The surface this antibody Fv covers is mostly β-strand, with hydrophobic side chains set among charged ones, bordered by a short acidic loop and the start of the N-terminal helix. It belongs to a TIGR03667 family PPOX class F420-dependent oxidoreductase from an unclassified Chloroflexota bacterium. All structures here are predictions, and every verdict on binding is computed from them rather than measured.

Target sequence: MSEKLEKRLQEEAICWLTTVRQDGLPQPTPVWFLWQEGIFLIYSQPHARKVRNIRANPRVAINLNSDEWSNEVAIFYGRASLDFQPTPAHQVEAYLAKYRQGVADLGITPEEMAGEYSTAIWVVPDFVREE

Starting design: VH: DVQLQESGPSLVKPSQTLSLTCSVTGDIHRILHLSWIRKFPGNRLEYMGYVYSSGGAKYNPSLKSRISITRDTSKNQYYLDLNSVTTEDTATYYCANAFGYYWGQGTLVTVSA VL: DIVLTQSPATLSVTPGNSVSLSCRASQSVSQLLHWYQQKSHESPRLLIKFANELDSGIPSRFSGSGSGTDFTLSINSVETEDFGMYFCQQILRYPHTFGGGTKLEIK

Predicted complex (target, then binder):
């Protein structure tokens, strides 16, 4: 995994989390994320489709956006773990620092955001495809 | 499947540098981060540190002035250097992937005069 | 550093009985905790990943539970091959610390 990819993971606002429905349909969704020490932290609403999918099948993929010509491809394959009683998002300093402006732009407080997005999804990657 | 194998000297004198190699074969893309762990006499495990595929490393604060973890991607090898060893560094040394799914067999290193 | 405290340090059991081993974290690690078995002269063997998921090939008499700071490894109807050391490890925060271990021995 390159230093360039590490920097992208620190700076980019969204990634695409792909989860799998029980009928096998893959569902990519854009999510806010914190990359910290080799692991993705994502906060979600407790009853979101992605949470239900992960309960049934914890295998997931995460990709970053690319440019118009797909010259910057990064895809992580791994496993998701759900935490329904996490440290709230507004109490994770690095997460709040990354998204403070985004929360303000939504017109809510950090506490309100943490109350709404009260389920943590930890994605531990097994391998990465970088191009 | 991925295989990890430690190699290096089994005996090192105090004050010298302990140098070990971890060789990776098989599905090498499954090694996102490579870590070194040691087991002391008395069954205590210590996480020593890891290296990113980018070459950056993180070290246990208890070792930070003495430890270096590096890699050579062209050889699929990872290296541990531990400086200024004492008899308290006698342990079995393992390489493992950073999340503990794959472990080498371990190599016993004795630090003795 | 996140400190993992395992208890008891030694657990004596007659084969056929069931046991529970405790691992307590100094701060929340969510479910990012693994359990290992290590027998004499062997590498650690992954038993339970993510607090409660059996690794491939591990007998169903092993199970794990817990989240946050309190975790339990349970062994139903202990067999003679189960004696040895058991370690927990958290993988949430660097360094990925281990507990001090529990020795499971024959009563």
């Amino acid at each position: 995994m390159s230093e360039k990819l590490e920097k992208r993971l620190q700076e980019e606002a969204i990634c695409w989390l792909t989860t799998v429905r029980q009928d096998g349909l893959p569902q990519p969704t854009p999510v806010w994320f914190l990359w910290q020490e080799g692991i993705f932290l994502i906060y979600s609403q407790p009853h979101a489709r992605k949470v239900r999918n992960i309960r049934a099948n914890p295998r997931v993929a995460i990709n970053l956006n690319s440019d118009e010509w797909s010259n910057e491809v990064a895809i992580f394959y791994g496993r998701a773990s759900l935490d329904f009683q996490p440290t709230p998002a507004h109490q994770v300093e690095a997460y709040l620092a990354k998204y403070r402006q985004g929360v303000a732009d939504l017109g809510i407080t950090p506490e309100e955001m943490a109350g709404e997005y009260s389920t943590a999804i930890w994605v531990v990657p097994d391998f990465v495809r970088e191009e | 499947d991925v295989q990890l194998q430690e190699s290096g000297p089994s005996l090192v004198k105090p004050s010298q540098t302990l140098s070990l190699t971890c060789s990776v074969t098989g599905d090498i893309h499954r090694i996102l981060h490579l870590s070194w762990i040691r087991k002391f006499p008395g069954n205590r495990l210590e996480y020593m540190g890891y290296v990113y595929s980018s070459g950056g490393a993180k070290y246990n604060p208890s070792l930070k002035s003495r430890i270096s973890i590096t890699r050579d991607t062209s050889k699929n090898q990872y290296y541990l250097d531990l400086n200024s060893v004492t008899t308290e560094d006698t342990a079995t040394y393992y390489c493992a992937n950073a999340f503990g799914y794959y472990w080498g067999q371990g190599t016993l290193v004795t630090v003795s005069a | 550093d996140i400190v993992l405290t395992q208890s008891p340090a030694t657990l004596s059991v007659t084969p056929g009985n069931s046991v529970s081993l405790s691992c307590r974290a100094s701060q929340s690690v969510s479910q990012l905790l693994h359990w290992y078995q290590q027998k004499s002269h062997e590498s650690p063997r992954l038993l339970i990943k993510f607090a409660n998921e059996l690794d491939s090939g591990i007998p169903s008499r092993f199970s794990g539970s817990g989240s946050g700071t309190d975790f339990t490894l349970s062994i139903n109807s202990v067999e003679t091959e189960d004696f040895g050391m058991y370690f927990c490890q958290q993988i949430l925060r660097y360094p990925h610390t281990f507990g001090g271990g529990t020795k499971l021995e024959i009563k």

Numbering runs sequentially along each chain. Binder residues carry VH or VL, and unprefixed residues are the target's. Each round is compared with the incumbent, the best design so far.

## Round 1: VH 54 and VL 30

VH S54I + VL S30Q is predicted to be very harmful. In the starting design, the CDR-H2 serine lies against E3 and the CDR-L1 serine against D83. Both side chains grow, but the variant cannot be placed reliably on the target, so no contacts explain the loss. The starting design stays.

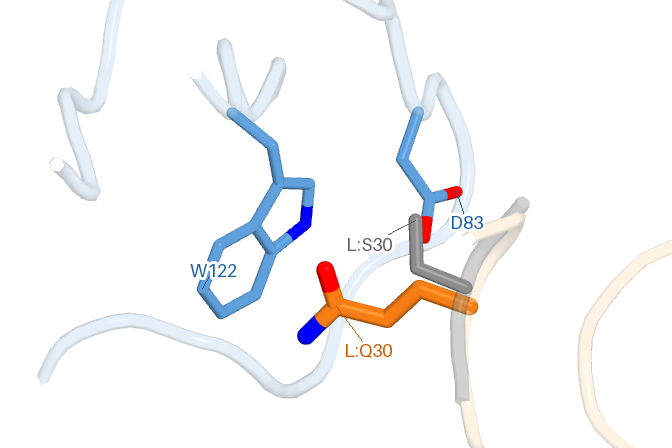
VL S30Q near D83 and W122, overlaid on the earlier pose, with the old side chain gray, the new one orange and target residues blue. Dashes in these pictures mark polar contacts in a single prediction; the text counts only contacts that most of the models share.

## Round 2: VH 32, VH 52 and VL 32

VH L32N + VH Y52N + VL L32V is also predicted to be very harmful. The VH leucine packs against P125 and V128, the VL leucine meets W122, and the tyrosine grazes E6. Losing nonpolar surface is a plausible cause, though without a dependable pose no single substitution can be blamed.

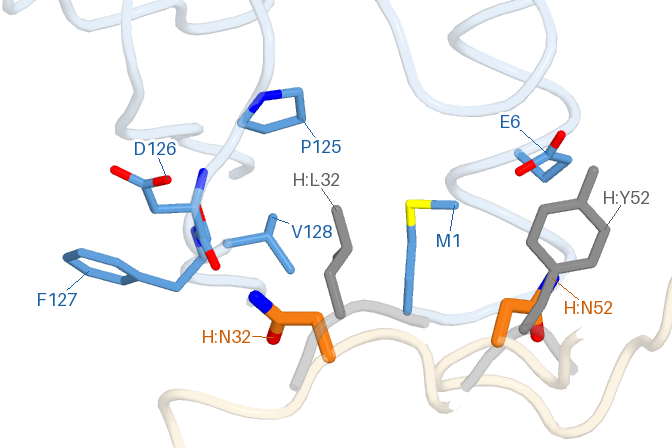
VH L32N + VH Y52N overlaid on the earlier pose, with M1, E6 and P125 to V128.

## Round 3: VH 32

VH L32I is predicted to be harmless, with no gain. This CDR-H1 position keeps P125 and trades V128 for D126 and F127. The strand seems to accept either aliphatic shape, and the incumbent keeps its leucine.

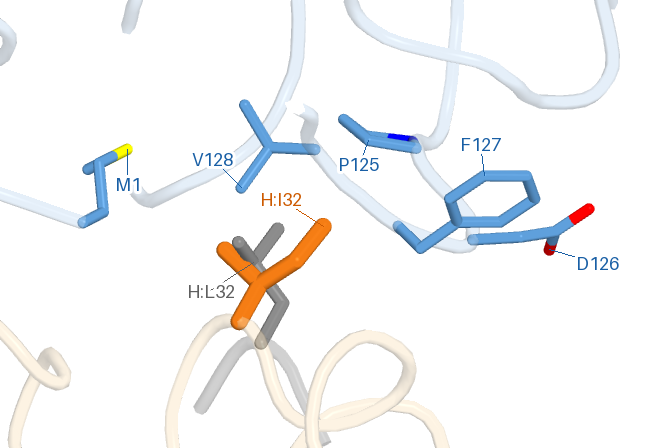
VH L32I beside M1 and P125 to V128.

## Round 4: VH 53

The prediction for VH S53T is harmless, and the incumbent stands. Threonine preserves the hydrogen bond to the M1 backbone but loses serine's packing against that residue, while VH Y52 gains a bond to the G38 backbone. The changes may simply cancel.

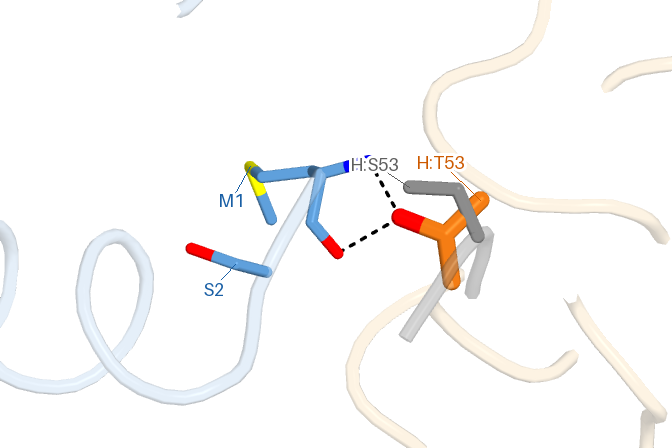
VH S53T next to M1 and S2.

## Round 5: VL 30

VL S30I is predicted to be helpful and gives a new incumbent. Serine touches only D83, whereas isoleucine also reaches W122. A branched hydrocarbon suits the tryptophan's ring, which probably accounts for the gain even though VL L32 loses its own contact there.

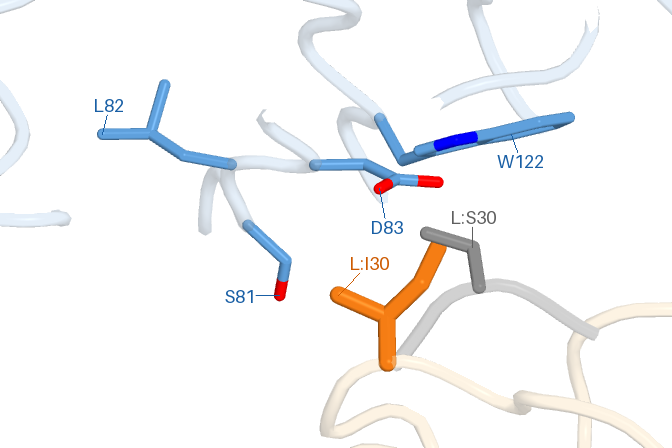
VL S30I with S81, L82, D83 and W122.

## Round 6: VH 52, VH 53 and VL 92

Together, VH Y52H + VH S53D + VL L92F are predicted to be harmless, but they are not carried forward. Histidine only brushes E6, where tyrosine packs, and VH H29 slips off F127. Aspartate retains serine's contacts with M1, and phenylalanine takes over leucine's place on W122 in CDR-L3, so the interface changes little.

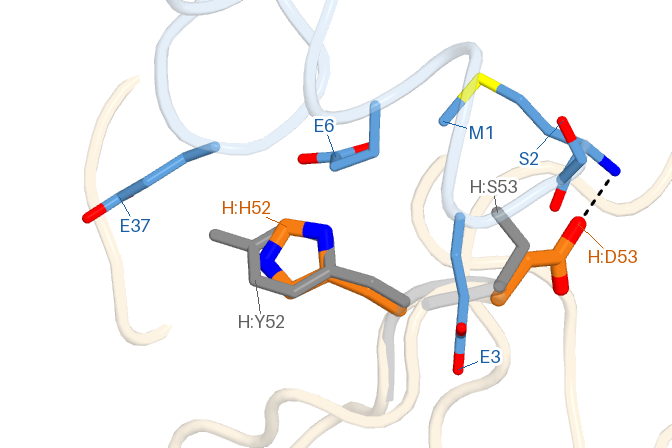
VH S53D + VH Y52H with M1, S2, E3, E6 and E37.

## Round 7: VH 54 and VL 94

VH S54G + VL Y94N is predicted to be harmless and leaves the incumbent in place. Glycine gives up packing against E3 and E6 but forms a backbone-to-backbone hydrogen bond with M1. VL 94 bonds to E37 through its main chain, which asparagine can do as well as tyrosine.

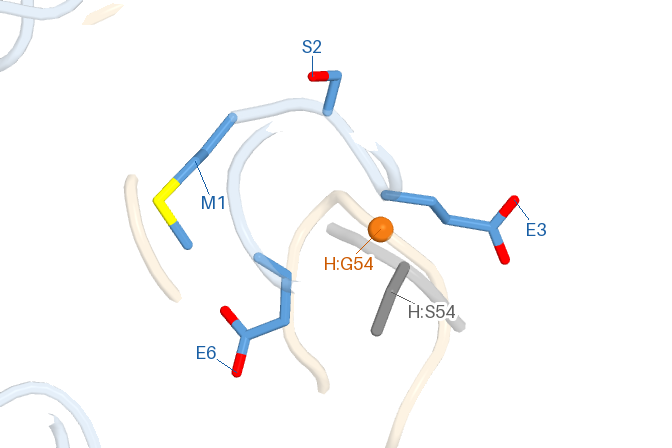
VH S54G near M1, S2, E3 and E6.

## Round 8: VH 58 and VL 53

VH K58Y + VL E53Y is predicted to be very harmful. Both salt bridges these residues form disappear, the lysine's with E37 and the glutamate's with R79. The binder adopts a different pose, with VH Y58 finding no lasting partner and VL Y53 lying on V124 and D126 and hydrogen bonding to the latter. The charge pairs may help set the orientation, although their shares cannot be separated.

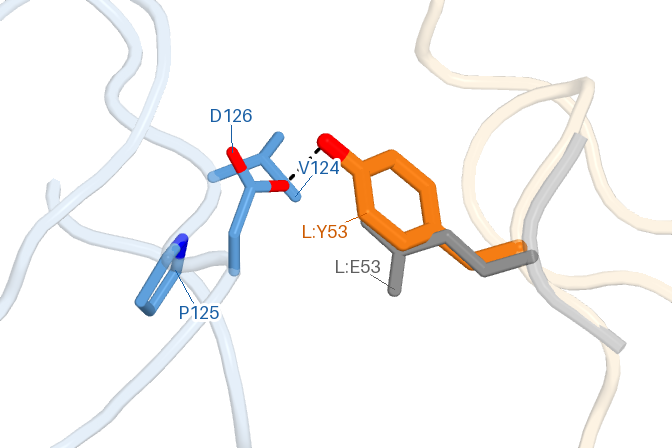
VL E53Y with V124, P125 and D126, the old binder overlaid on the new pose.

## Round 9: VL 31 and VL 96

VL Q31D + VL H96R is predicted to be helpful, and both substitutions enter the incumbent. Glutamine hardly reaches R79 and S81, while aspartate forms a salt bridge with the first and a hydrogen bond with the second. In CDR-L3, arginine replaces a disengaged histidine and bonds to the E37 backbone. Elsewhere, VH H33 gains a hydrogen bond to E6 and VL L32 leaves V124. Each new charge complements its surroundings, so either or both could be responsible.

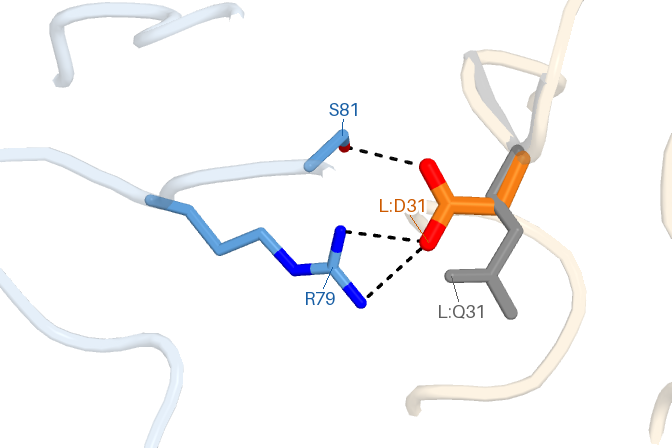
VL Q31D facing R79 and S81.

## Round 10: VH 53 and VL 31

VH S53W + VL D31N is predicted to be harmful. Tryptophan still touches M1 but cannot reproduce serine's hydrogen bond in this model. Asparagine keeps the bond to S81 yet lacks the charge to pair with R79. The VH H33 bond to E6 also goes, and new packing of VH L32 on F127 apparently fails to compensate.

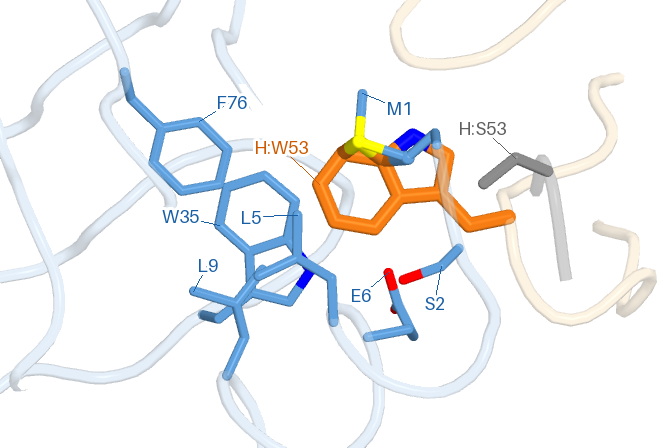
VH S53W among M1, S2, L5, E6, L9, W35 and F76.

## Round 11: VL 53

On its own, VL E53P is predicted to be harmful. The CDR-L2 glutamate pairs with R79, while proline makes no stable contact. VH H33 loses E6, and new contacts with V124, D126 and F127 elsewhere do not rescue the design. The missing salt bridge is the likely cause, consistent with round 8, though proline may also strain the loop.

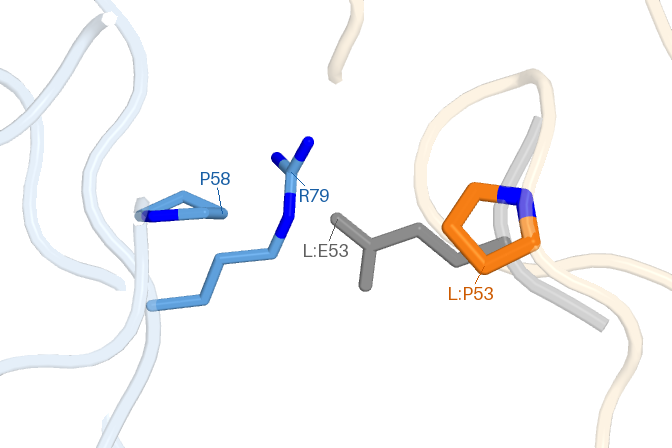
VL E53P near P58 and R79.

## Round 12: VL 50

The single substitution VL F50Q is predicted to be very harmful. Like phenylalanine, glutamine touches R79 and V124, and it adds hydrogen bonds to S81 and the R79 backbone. However, the VL D31 salt bridge with R79 breaks, and polar contacts around E6 and E37 rearrange. A flat ring probably covers the valine and supports the arginine in a way extra hydrogen bonds cannot replace.

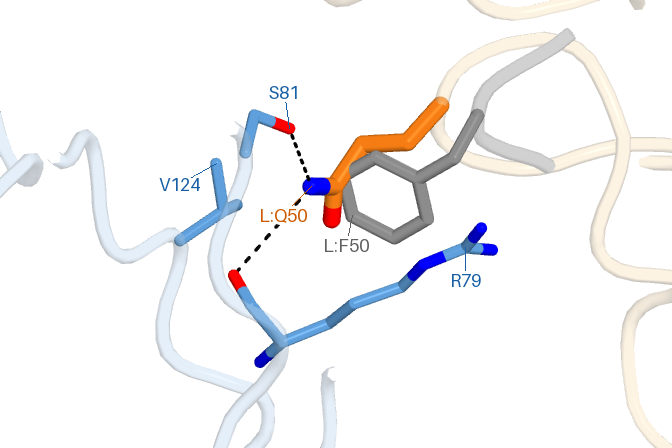
VL F50Q with R79, S81 and V124.

## Round 13: VL 30

VL I30K comes out as harmful in the prediction. Lysine keeps contact with D83 and W122 and adds a salt bridge to D83, while VH H33 loses its bond to E6. The contacts do not clearly explain the drop. An exposed ion pair may be worth less than isoleucine's compact fit against the tryptophan.

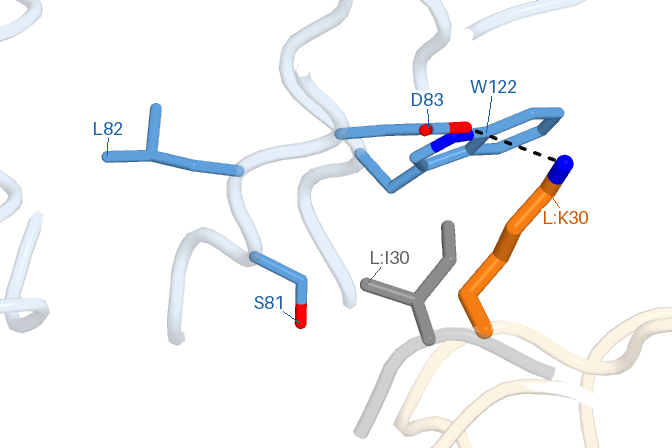
VL I30K with S81, L82, D83 and W122.

## Round 14: VH 54, VL 50 and VL 92

VH S54H + VL F50L + VL L92Y is predicted to be very harmful. All three keep their packing partners and add hydrogen bonds: histidine to Q10, leucine through its backbone to R79, and tyrosine to D83. Meanwhile VH R30 comes off F127 and VH L32 off P125. That loosening of CDR-H1 may matter, as may the missing VL 50 ring, given round 12, but no substitution is isolated.

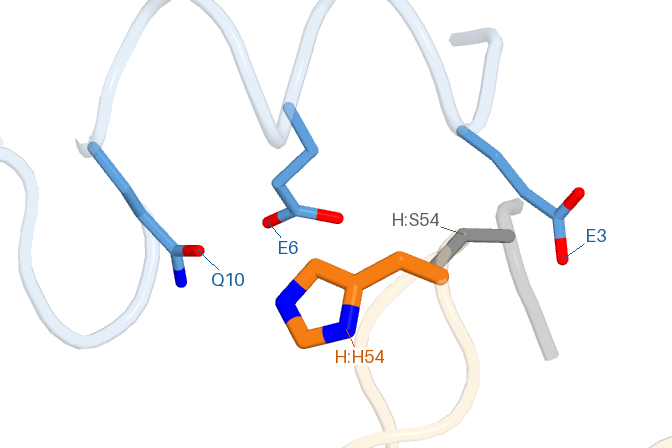
VH S54H beside E3, E6 and Q10.

## Round 15: VH 29, VH 32 and VH 56

VH H29R + VH L32I + VH G56T is predicted to be helpful and becomes the incumbent. Where histidine skims F127 and V128, arginine packs against both and makes a backbone-to-backbone hydrogen bond with V128. Isoleucine adds W35 and F127 to leucine's P125 and V128, and threonine bonds to E6, which glycine does not engage. VH Y52 also settles against M1, W35 and the G38 backbone, though VH H33 and VL Y94 lose hydrogen bonds. Since VH L32I alone makes no difference in round 3, the gain probably involves the other substitutions or the combination.

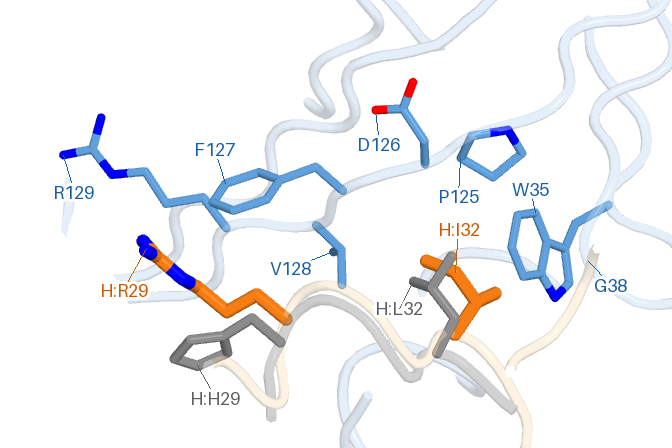
VH L32I + VH H29R with W35, G38 and P125 to R129.

## Round 16: VL 31

VL D31A is predicted to be harmful. Alanine forms neither the salt bridge with R79 nor the hydrogen bond with S81, and VL L32 loses its contact with S81. This isolates the aspartate's value and, alongside the asparagine in round 10, suggests that its charge matters.

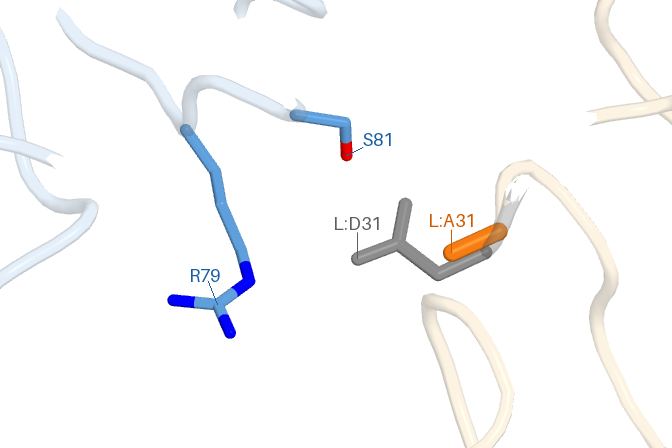
VL D31A opposite R79 and S81.

## Round 17: VH 56, VL 30 and VL 91

VH T56Y + VL I30W + VL I91F is predicted to be very harmful. Tyrosine forfeits threonine's bond to E6, tryptophan bonds to D83 but leaves W122, and phenylalanine stays on V124 as isoleucine does. VH I32 and VH F99 both lose P125, suggesting that the added bulk unseats the binder, though which ring is at fault is unresolved.

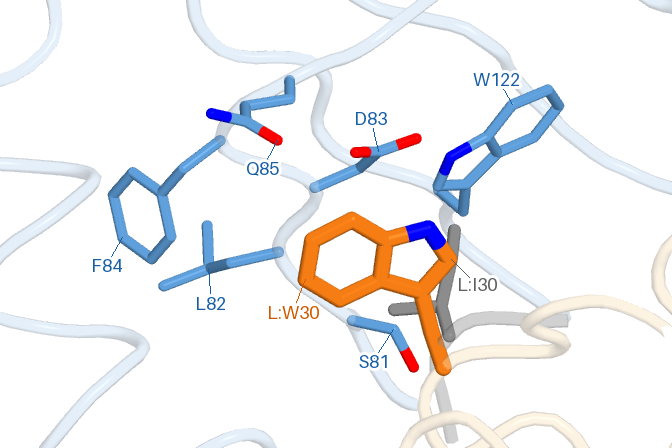
VL I30W with S81 to Q85 and W122.

## The resulting design

The round 15 design is the best overall and is predicted to bind far better than the start. Its interface is modelled with confidence, and it carries VH H29R + VH L32I + VH G56T + VL S30I + VL Q31D + VL H96R.

Final design: VH: DVQLQESGPSLVKPSQTLSLTCSVTGDIRRIIHLSWIRKFPGNRLEYMGYVYSSGTAKYNPSLKSRISITRDTSKNQYYLDLNSVTTEDTATYYCANAFGYYWGQGTLVTVSA VL: DIVLTQSPATLSVTPGNSVSLSCRASQSVIDLLHWYQQKSHESPRLLIKFANELDSGIPSRFSGSGSGTDFTLSINSVETEDFGMYFCQQILRYPRTFGGGTKLEIK

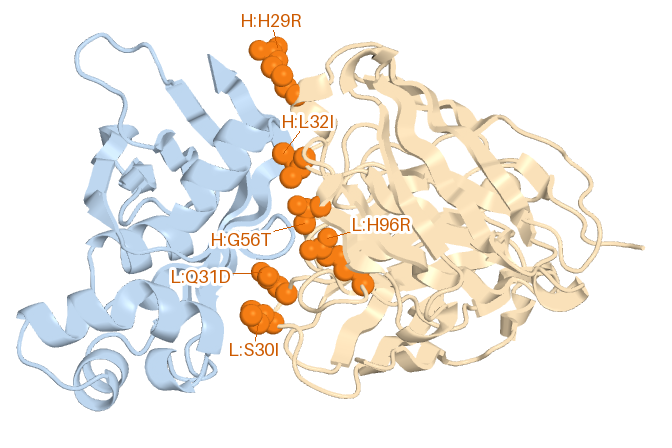
The final complex, with the target pale blue, the binder pale orange and side chains that differ from the start as orange spheres.

## What the target asks of a binder

The predictions favor nonpolar cover along the stretch from W122 to V128. Isoleucine at VL 30 suits W122, phenylalanine at VL 50 spans V124 and R79, and leucine or isoleucine at VH 32 sits on P125. VL L92, VL I91 and VH F99 complete this cover, although none is tested alone.

Around it, the models favor complementary charge. R79 is best served by acidic residues at both VL 31 and VL 53. VH K58 and VL R96 at E37, VH R29 along F127 and V128, and VH T56 at E6 all belong to the best design, but the evidence for them comes only from combined substitutions. Small polar residues at VH 53 preserve the bond to M1.

The predictions argue against removing either acid near R79, replacing the VL 50 ring, putting lysine at VL 30, or introducing several bulky aromatics at once. They give little reason to trade a well-fitted hydrophobic side chain for an extra hydrogen bond or salt bridge.